# Recognition of a DUF493 family protein by an antibody Fv

The target was a DUF493 family protein from Bacteroidota, possibly a single domain of it: MDQDKLNQLRAKLDEVHQWPAVYMFKFILPNDHQKILHLKGLFNESVEFREQLSRNGNYVSITVKELVLNADTVFERYTHASKIEGIISL

The starting antibody Fv was: VH: EVQLQQSGAELVKAGASVKLSCPASGLNITDDASHWVKQRPEQGLEWIGRIFPALGFTKFDPKFQGKATITADTSSNTAYLQLSSLTSEDTAVYYCARSKSSYLAYWGQGTTLTVSS VL: DIQMTQSSSSFSVSLGDRVTITCKATEDVGKNVAWYQQKPGSAPRLLISGASTRATGVPSRFSGSGSGKDYTLSITSLQTEDVATYYCQQSWYSPRTFGGGTKLEIK

Predicted starting complex, target first:
């Protein structure tokens, strides 16, 4: 992601949020135990995850709320998650 | 029984575009991702990208950014691969495949594309 | 991108042999490794998922193992129908990547 786009997104997030804030992250990914553990490992160990399997069981929706200090932390979480093959960040 | 019935062979001139189709039966394409894989003559397999039709999200190997477009039509249960600005390097067999979770469990028979000068 | 290296491009084998095909990743891929079999003129077929799980209908003479960066496909008691090219694939990191393939040829 180029720096100009990051700066625009940061400005939009800063406009809507007062940091620190609880941010809700949402993902859809293949129902693979190791991938799910990897995704969860990107977040503070104290957070709770809400999981919902798809009707056919092939993928899982994961929602997590985490207290974040700034917009850059939000970008960091999505950037690291985006490396997981098959993930969709919402 | 799952079947992926890919469109027939194509002979296309360099510089043109082509759109390959992969209609499916025995599953709904909204159930998981549809993938495309390239295999040049006497060479290995290359993953091009995938679409998750339920939400319309795509992902590509960076090598195919700008070359390939992947779409899906849920009403006809069909995934598509469009290749633009064709060159001889695009001469290959193109497979569609459907994942079951992370793994390519179902494959089409392949479509041979020949790019002529 | 993660490179998957199959160190041998081909093996000359005899019927009944035990064959081991290796695949090395440039990074730990979390056992998100599959093995595909491709016979001439045919599409690939999924043999092994998750490094070690046989797909439905795959004979028990096929087995997979490995962790971290190092993965193997083993075929015991090689049969004539096992003559094919075998590809590993990692699907842990985007983009997913295949190994270069290993072709089995009968002596």
């Amino acid at each position: 992601m180029d720096q100009d786009k990051l700066n625009q997104l940061r400005a939009k997030l800063d406009e809507v949020h007062q940091w620190p804030a609880v941010y809700m992250f949402k993902f859809i990914l293949p129902n693979d135990h190791q991938k799910i553990l990897h995704l969860k490992g990107l977040f503070n160990e104290s957070v709770e995850f809400r999981e919902q399997l798809s009707r056919n069981g092939n993928y899982v929706s994961i929602t997590v709320k985490e207290l974040v200090l700034n917009a850059d932390t939000v970008f960091e979480r999505y950037t690291h998650a985006s490396k997981i093959e098959g993930i969709i960040s919402l | 029984e799952v079947q992926l019935q890919q469109s027939g062979a194509e002979l296309v001139k360099a510089g043109a575009s082509v759109k390959l189709s992969c209609p499916a039966s025995g599953l709904n394409i909204t159930d998981d991702a549809s993938h495309w894989v390239k295999q040049r003559p006497e060479q290995g397999l290359e993953w091009i990208g995938r679409i998750f039709p339920a939400l319309g999200f795509t992902k590509f190997d960076p090598k195919f950014q700008g070359k390939a477009t992947i779409t899906a039509d849920t009403s006809s249960n069909t995934a598509y691969l469009q290749l633009s600005s064709l060159t001889s390097e695009d001469t290959a067999v193109y497979y569609c495949a459907r994942s079951k979770s992370s793994y390519l469990a179902y494959w089409g028979q392949g479509t041979t594309l020949t790019v002529s000068s | 991108d993660i490179q998957m290296t199959q160190s041998s491009s081909s093996f000359s084998v005899s019927l009944g042999d035990r064959v081991t095909i290796t695949c090395k990743a440039t990074e730990d891929v979390g056992k998100n490794v599959a093995w595909y079999q491709q016979k001439p003129g045919s599409a690939p077929r999924l043999l092994i998922s998750g490094a070690s799980t046989r797909a439905t209908g795959v004979p028990s003479r096929f087995s997979g193992s490995g962790s971290g960066k190092d993965y193997t496909l083993s075929i015991t008691s090689l049969q004539t129908e096992d003559v094919a090219t075998y590809y590993c694939q990692q699907s842990w990191y985007s983009p997913r990547t295949f190994g270069g393939g290993t072709k089995l040829e009968i002596k």

The site combined helical residues (Gln34, Lys35, His38, Lys83), strand residues (Pro30, Tyr59, Ile88) and loops bearing Asp32, Asn58, Glu85 and Gly86. VH lay mainly against the strands and Asn58, and VL against the helices and Glu85. Antibody residues are marked VH or VL and numbered sequentially along each chain, and unmarked residues belong to the target.

All structures and outcomes here were computed by a predictive model, not measured in a laboratory. Each variant was compared with the working design, the best one up to that point.

## VH R50K, F52H and Y103N

VH Arg50 lay against Gly86 and hydrogen-bonded to the Ile87 backbone, VH Phe52 rested on Tyr59 and Ile88, and VH Tyr103 grazed Asp32. With all three replaced, predicted affinity fell sharply. The variant could not be placed reliably on the target. Losing both a guanidinium group and a nonpolar ring may have undermined the strand contacts, but no single substitution could be blamed.

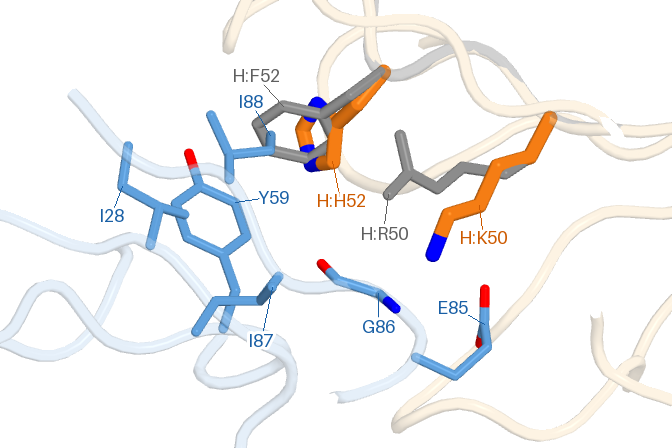
VH R50K and F52H are overlaid on the earlier pose near Tyr59, Gly86, Ile87 and Ile88, with old side chains gray, new ones orange and target residues blue. Only one of the repeated predictions is pictured each time, with dashes for its possible hydrogen bonds; the description keeps to bonds found in a majority of the models.

## VL N32D

VL Asn32 hydrogen-bonded to Asp32 and leaned on Lys35. The aspartate variant was predicted to bind more weakly. It formed a salt bridge with Lys35 but brought a negative charge close to Asp32, and VH Ser102 lost its bond to Lys35. Between opposite charges, a neutral amide was probably the better compromise.

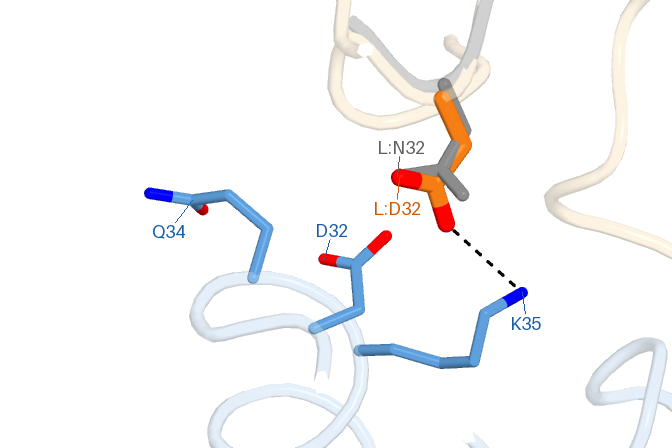
VL N32D is shown with Asp32, Gln34 and Lys35.

## VL Y93T

VL Tyr93 rested against Lys83. Threonine left predicted affinity essentially unchanged. A hydrogen bond to Lys65 replaced the ring's contact, apparently an even exchange, and tyrosine was retained.

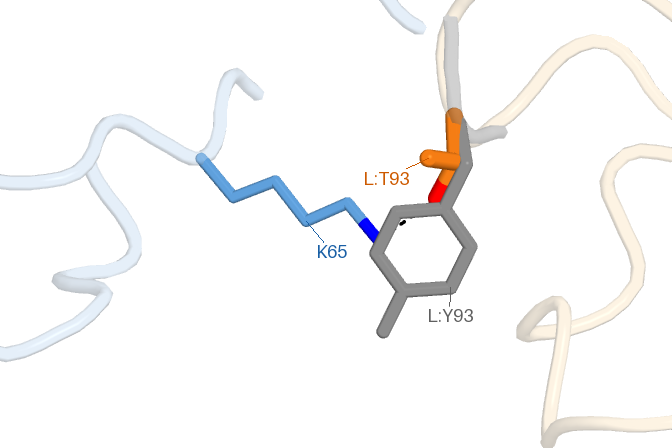
VL Y93T is shown near Lys65, with the old binder overlaid on the new pose.

## VL R54L

VL Arg54 made no lasting contact with the target. The predicted effect of leucine was neutral. It too stayed clear of the interface, and the substitution was not kept.

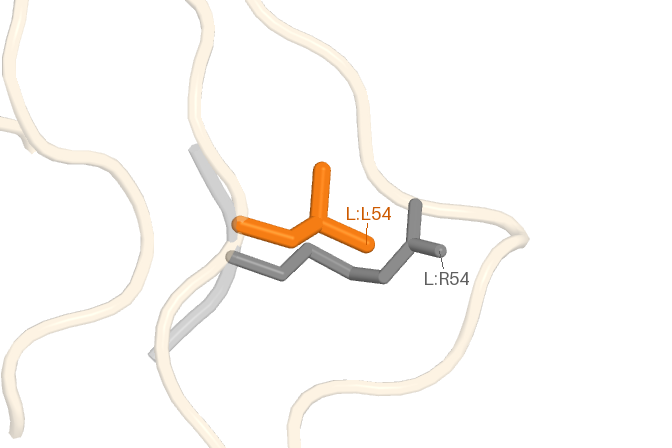
VL R54L is shown with no target residue close enough to draw.

## VH D31L, F52G and F57W

VH Asp31 made a backbone hydrogen bond to Asn56, VH Phe52 covered Tyr59 and Ile88, and VH Phe57 met Ile88 and Leu90. The combined predicted effect was strongly negative, and no dependable binding geometry emerged. Removing one ring while enlarging its neighbor could have spoiled the fit around Ile88. Both variants lacking VH Phe52 fared badly, though neither tested it alone.

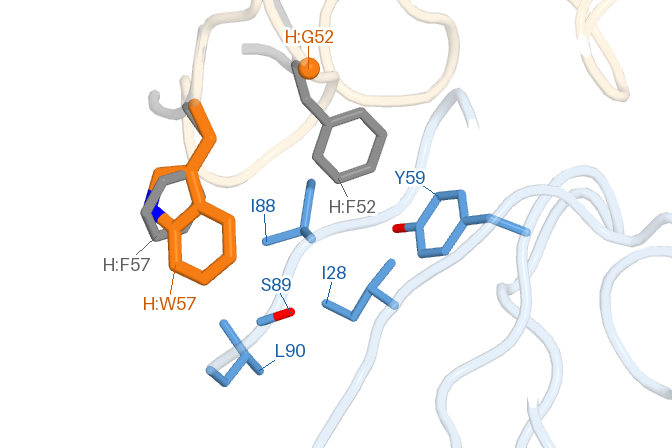
VH F57W and F52G are overlaid on the earlier pose near Tyr59, Ile88 and Leu90.

## VH S102W

VH Ser102 hydrogen-bonded to Lys35. With tryptophan there, predicted affinity fell. The indole reached Pro30, but the serine's bond disappeared, as did that between VL Asn32 and Asp32. Despite new hydrogen bonds elsewhere, the large ring may have fitted poorly among these polar neighbors.

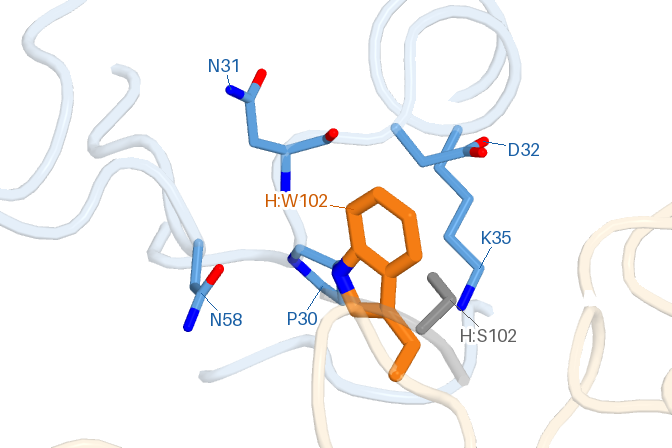
VH S102W is shown with Pro30, Asp32, Lys35 and Asn58.

## VH S102H

The same serine, with its bond to Lys35, was next replaced by histidine. This variant was predicted to bind more tightly and became the working design. The imidazole nestled against Pro30, Lys35 and Glu85. VH Asp32 switched its hydrogen bond from Asn58 to Tyr59, VH Ser101 bonded to the Asn58 side chain, and the VL Trp92 backbone engaged Lys35. A compact, polar ring apparently filled this space better than serine or tryptophan.

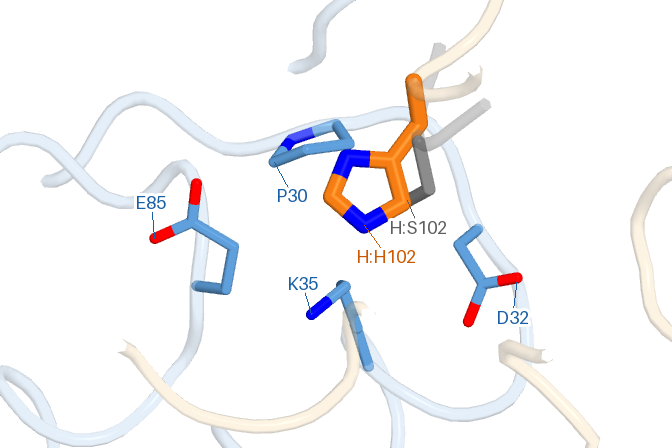
VH S102H is shown with Pro30, Asp32, Lys35 and Glu85.

## VH D32Q, VH S101G and VL W92F

VH Asp32 bonded to Tyr59 and VH Ser101 to Asn58, while VL Trp92 lay across Gln34, Lys35 and His38. Together the substitutions lowered predicted affinity. The phenylalanine preserved the helix packing but not the backbone bond to Lys35. Both new VH residues disengaged, and VH His102 drew away from Lys35 and Glu85. The lost polar contacts were a plausible cause, although the individual effects could not be separated.

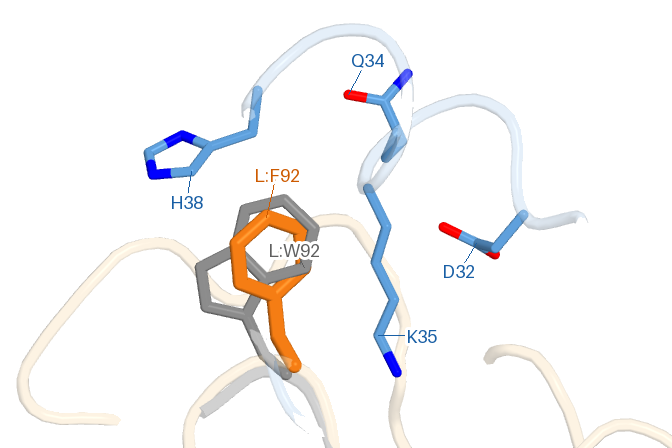
VL W92F is shown with Asp32, Gln34, Lys35 and His38.

## VH S101R

Arginine replaced VH Ser101, the hydrogen-bonding partner of Asn58. Predicted affinity dropped steeply. The arginine only brushed Asn58, while VH Asp32 lost its packing with Tyr59 and VH Leu55 left Ile88. In this setting, the long side chain seemed to unsettle its neighbors without replacing the serine's bond.

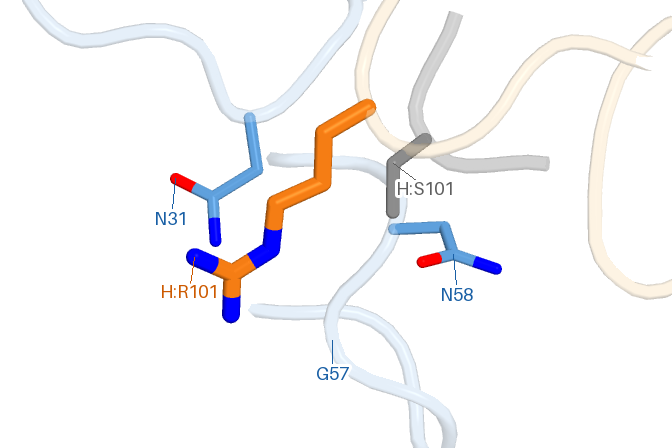
VH S101R is shown with Asn31, Gly57 and Asn58.

## VL G30I

VL Gly30 made only glancing contact with Gln34. The predicted effect of isoleucine was negative. It did pack against Gln34, but the hydrogen bonds from VL Asn32 to Asp32 and from the VL Trp92 backbone to Lys35 were lost. Added bulk may have shifted the loop against the helix.

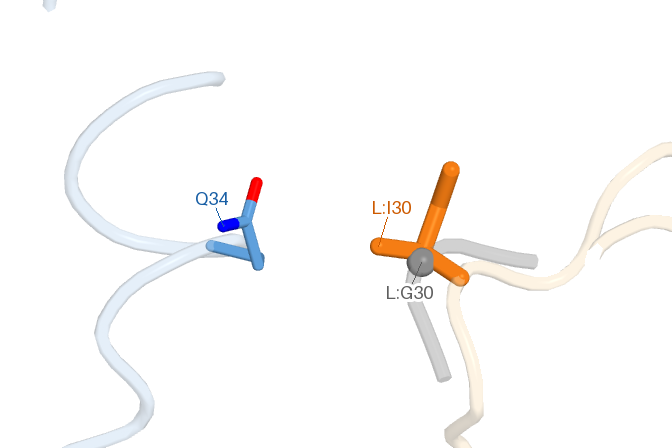
VL G30I is shown beside Gln34.

## VH S101L

Leucine was then tried in place of VH Ser101 and its bond to Asn58. The variant was predicted to bind far more weakly. The leucine lay against Asn31 and Asn58, but could not hydrogen-bond to either amide. Covering polar groups with hydrocarbon was probably a poor exchange.

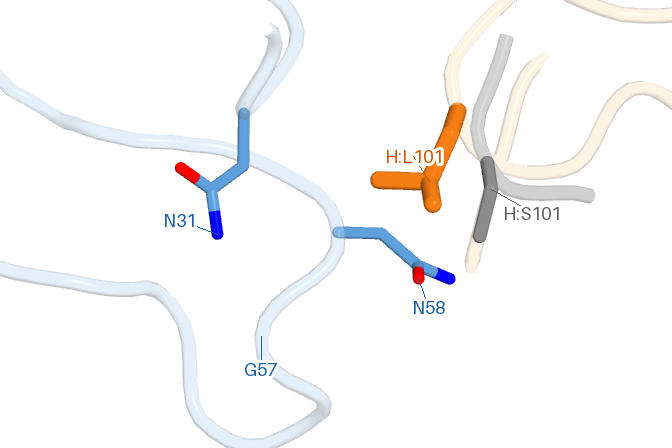
VH S101L is shown with Asn31, Gly57 and Asn58.

## VL N32F

Phenylalanine replaced VL Asn32, which hydrogen-bonded to Asp32. Predicted affinity fell a long way, and the model found no convincing arrangement of the complex. A bulky nonpolar ring was presumably ill suited to the space between Asp32 and Lys35.

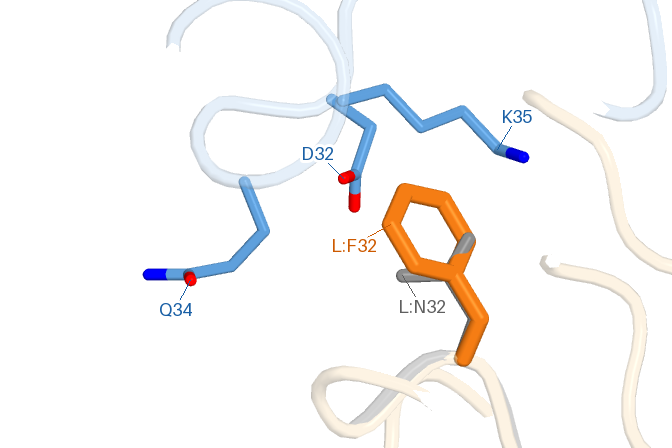
VL N32F is overlaid on the earlier pose near Asp32, Gln34 and Lys35.

## VL G30L

VL Gly30, at the fringe of Gln34, was changed to leucine. The predicted effect was strongly negative. Leucine scarcely reached Gln34, the same VL bonds to Asp32 and Lys35 vanished as with isoleucine, and VL Tyr93 lost a bond to His38. Both results suggested that the loop needed glycine's small size or backbone freedom.

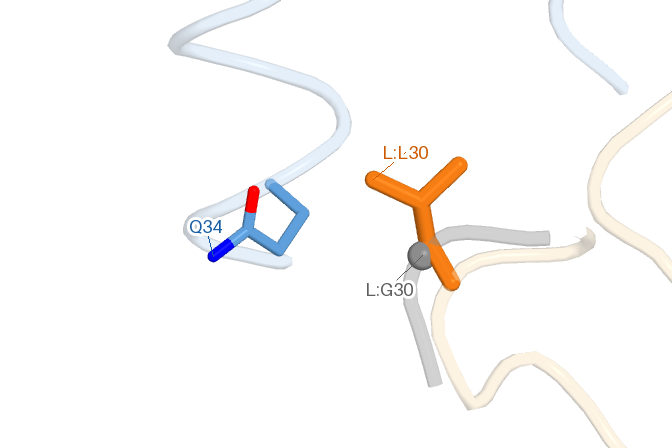
VL G30L is shown beside Gln34.

## VH S99R

VH Ser99 lay just within reach of Tyr59. With arginine, the variant was predicted to bind much more weakly. Its placement was too uncertain for contacts to explain the result, though a long, charged side chain may have lacked room at the base of CDR-H3.

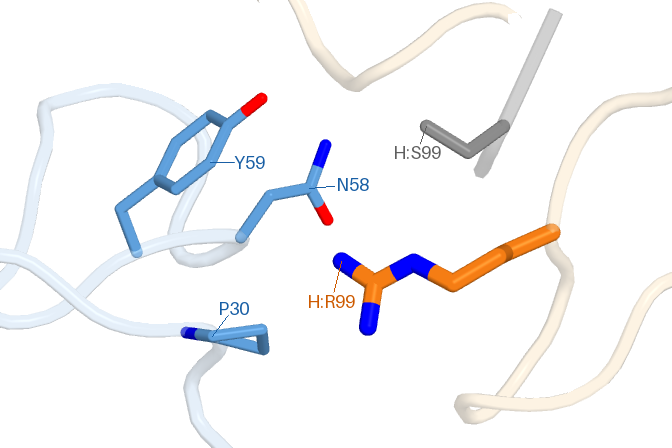
VH S99R is shown with Pro30, Asn58 and Tyr59.

## VH S101R, VL A55Q and VL W92Y

VH Ser101 bonded to Asn58, VL Ala55 lay away from the target, and VL Trp92 covered Gln34, Lys35 and His38. Predicted affinity rose, and all three substitutions entered the working design.

VL Tyr92 kept the helix packing and a backbone bond to Glu85, and added hydrogen bonds to His38 and the Gln34 backbone. VH His102 moved from Lys35 and Glu85 toward Asn58 and Tyr59, bonding to the Asn58 backbone. VH Arg101 only skimmed Asn58, and VL Gln55 remained out of contact. The tyrosine hydroxyl offered an attractive explanation, but was never tested alone. Since S101R by itself had been strongly unfavorable, its companions either outweighed it or changed its effect.

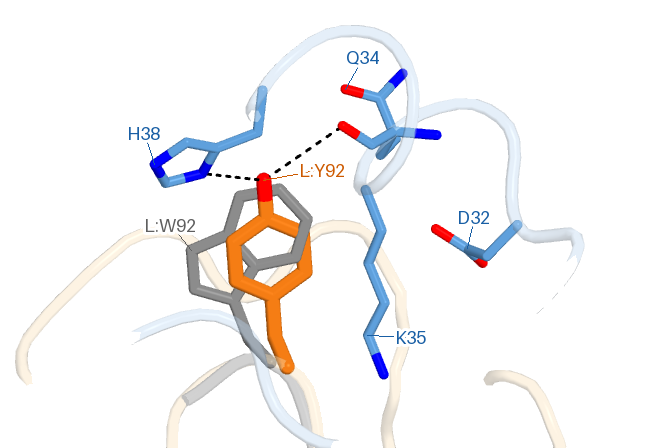
VL W92Y is shown with Asp32, Gln34, Lys35 and His38.

## VH A33M

VH Ala33 hardly reached Tyr59. The methionine variant was predicted to bind more tightly and was carried forward. Its side chain spanned Tyr59, Gly86 and Ile88, while VH Phe52 gave up Tyr59 and Gly86 and VH Leu55 left Ile88. The flexible, nonpolar chain probably filled a hollow that alanine had left open.

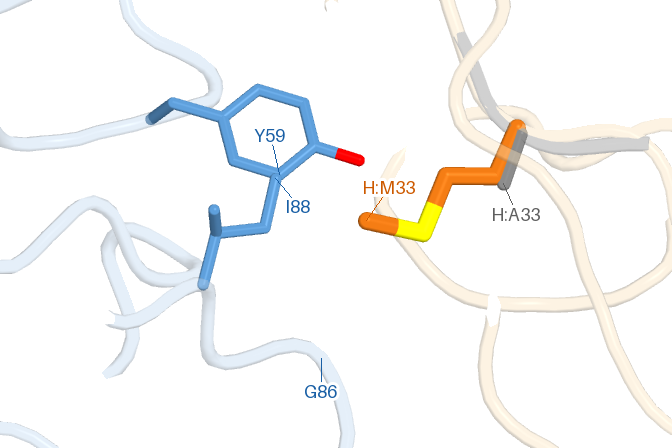
VH A33M is shown with Tyr59, Gly86 and Ile88.

## VL S91N

VL Ser91 hydrogen-bonded to Lys35 through its backbone. Asparagine made no appreciable difference to predicted affinity and was not adopted. The backbone bond survived, as might be expected of a main-chain contact. VL Asn32 lost its bond to Asp32, suggesting that this loss alone did not explain the earlier declines.

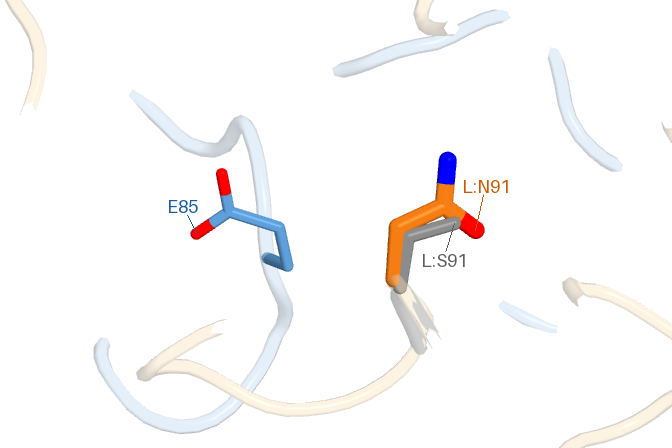
VL S91N is shown near Glu85.

## The resulting design

The best design carried VH A33M, S101R and S102H with VL A55Q and W92Y: VH: EVQLQQSGAELVKAGASVKLSCPASGLNITDDMSHWVKQRPEQGLEWIGRIFPALGFTKFDPKFQGKATITADTSSNTAYLQLSSLTSEDTAVYYCARSKRHYLAYWGQGTTLTVSS VL: DIQMTQSSSSFSVSLGDRVTITCKATEDVGKNVAWYQQKPGSAPRLLISGASTRQTGVPSRFSGSGSGKDYTLSITSLQTEDVATYYCQQSYYSPRTFGGGTKLEIK

It was predicted to bind far more tightly than the starting Fv, and its interface was modelled with confidence. In this complex, VH Arg101 did hydrogen-bond to Asn58.

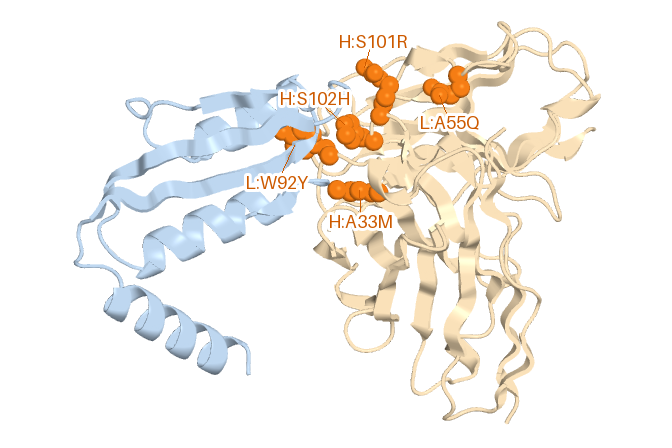
The final complex is shown with the target pale blue, the binder pale orange and the substituted side chains as orange spheres.

## What the target wants from a binder

The predictions favored nonpolar cover for Tyr59, Gly86, Ile88 and Leu90, supplied by methionine at VH 33 and phenylalanines at VH 52 and 57. Beside this patch, VH Asp32 bonded to Tyr59, and a modest polar ring at VH 102 fitted against Pro30 and Asn58.

On the helix, they favored an aromatic residue at VL 92, with tyrosine able both to pack and to hydrogen-bond, and a neutral amide at VL 32 beside Asp32 and Lys35. Glu85 formed salt bridges with VH Arg50 and VL Arg96, while the backbone of VL 91, 92 and 94 held Lys35, Glu85 and Lys83. VL 54, 91 and 93 tolerated the substitutions tried.

The predictions disfavored bulk at VL 30, arginine at VH 99, tryptophan at VH 102, leucine at VH 101, and an acid or a large ring at VL 32. Arginine at VH 101 appeared in a favorable variant only alongside other substitutions. Added hydrophobic contact was predicted to help on the nonpolar strand patch, but not among the surrounding polar residues.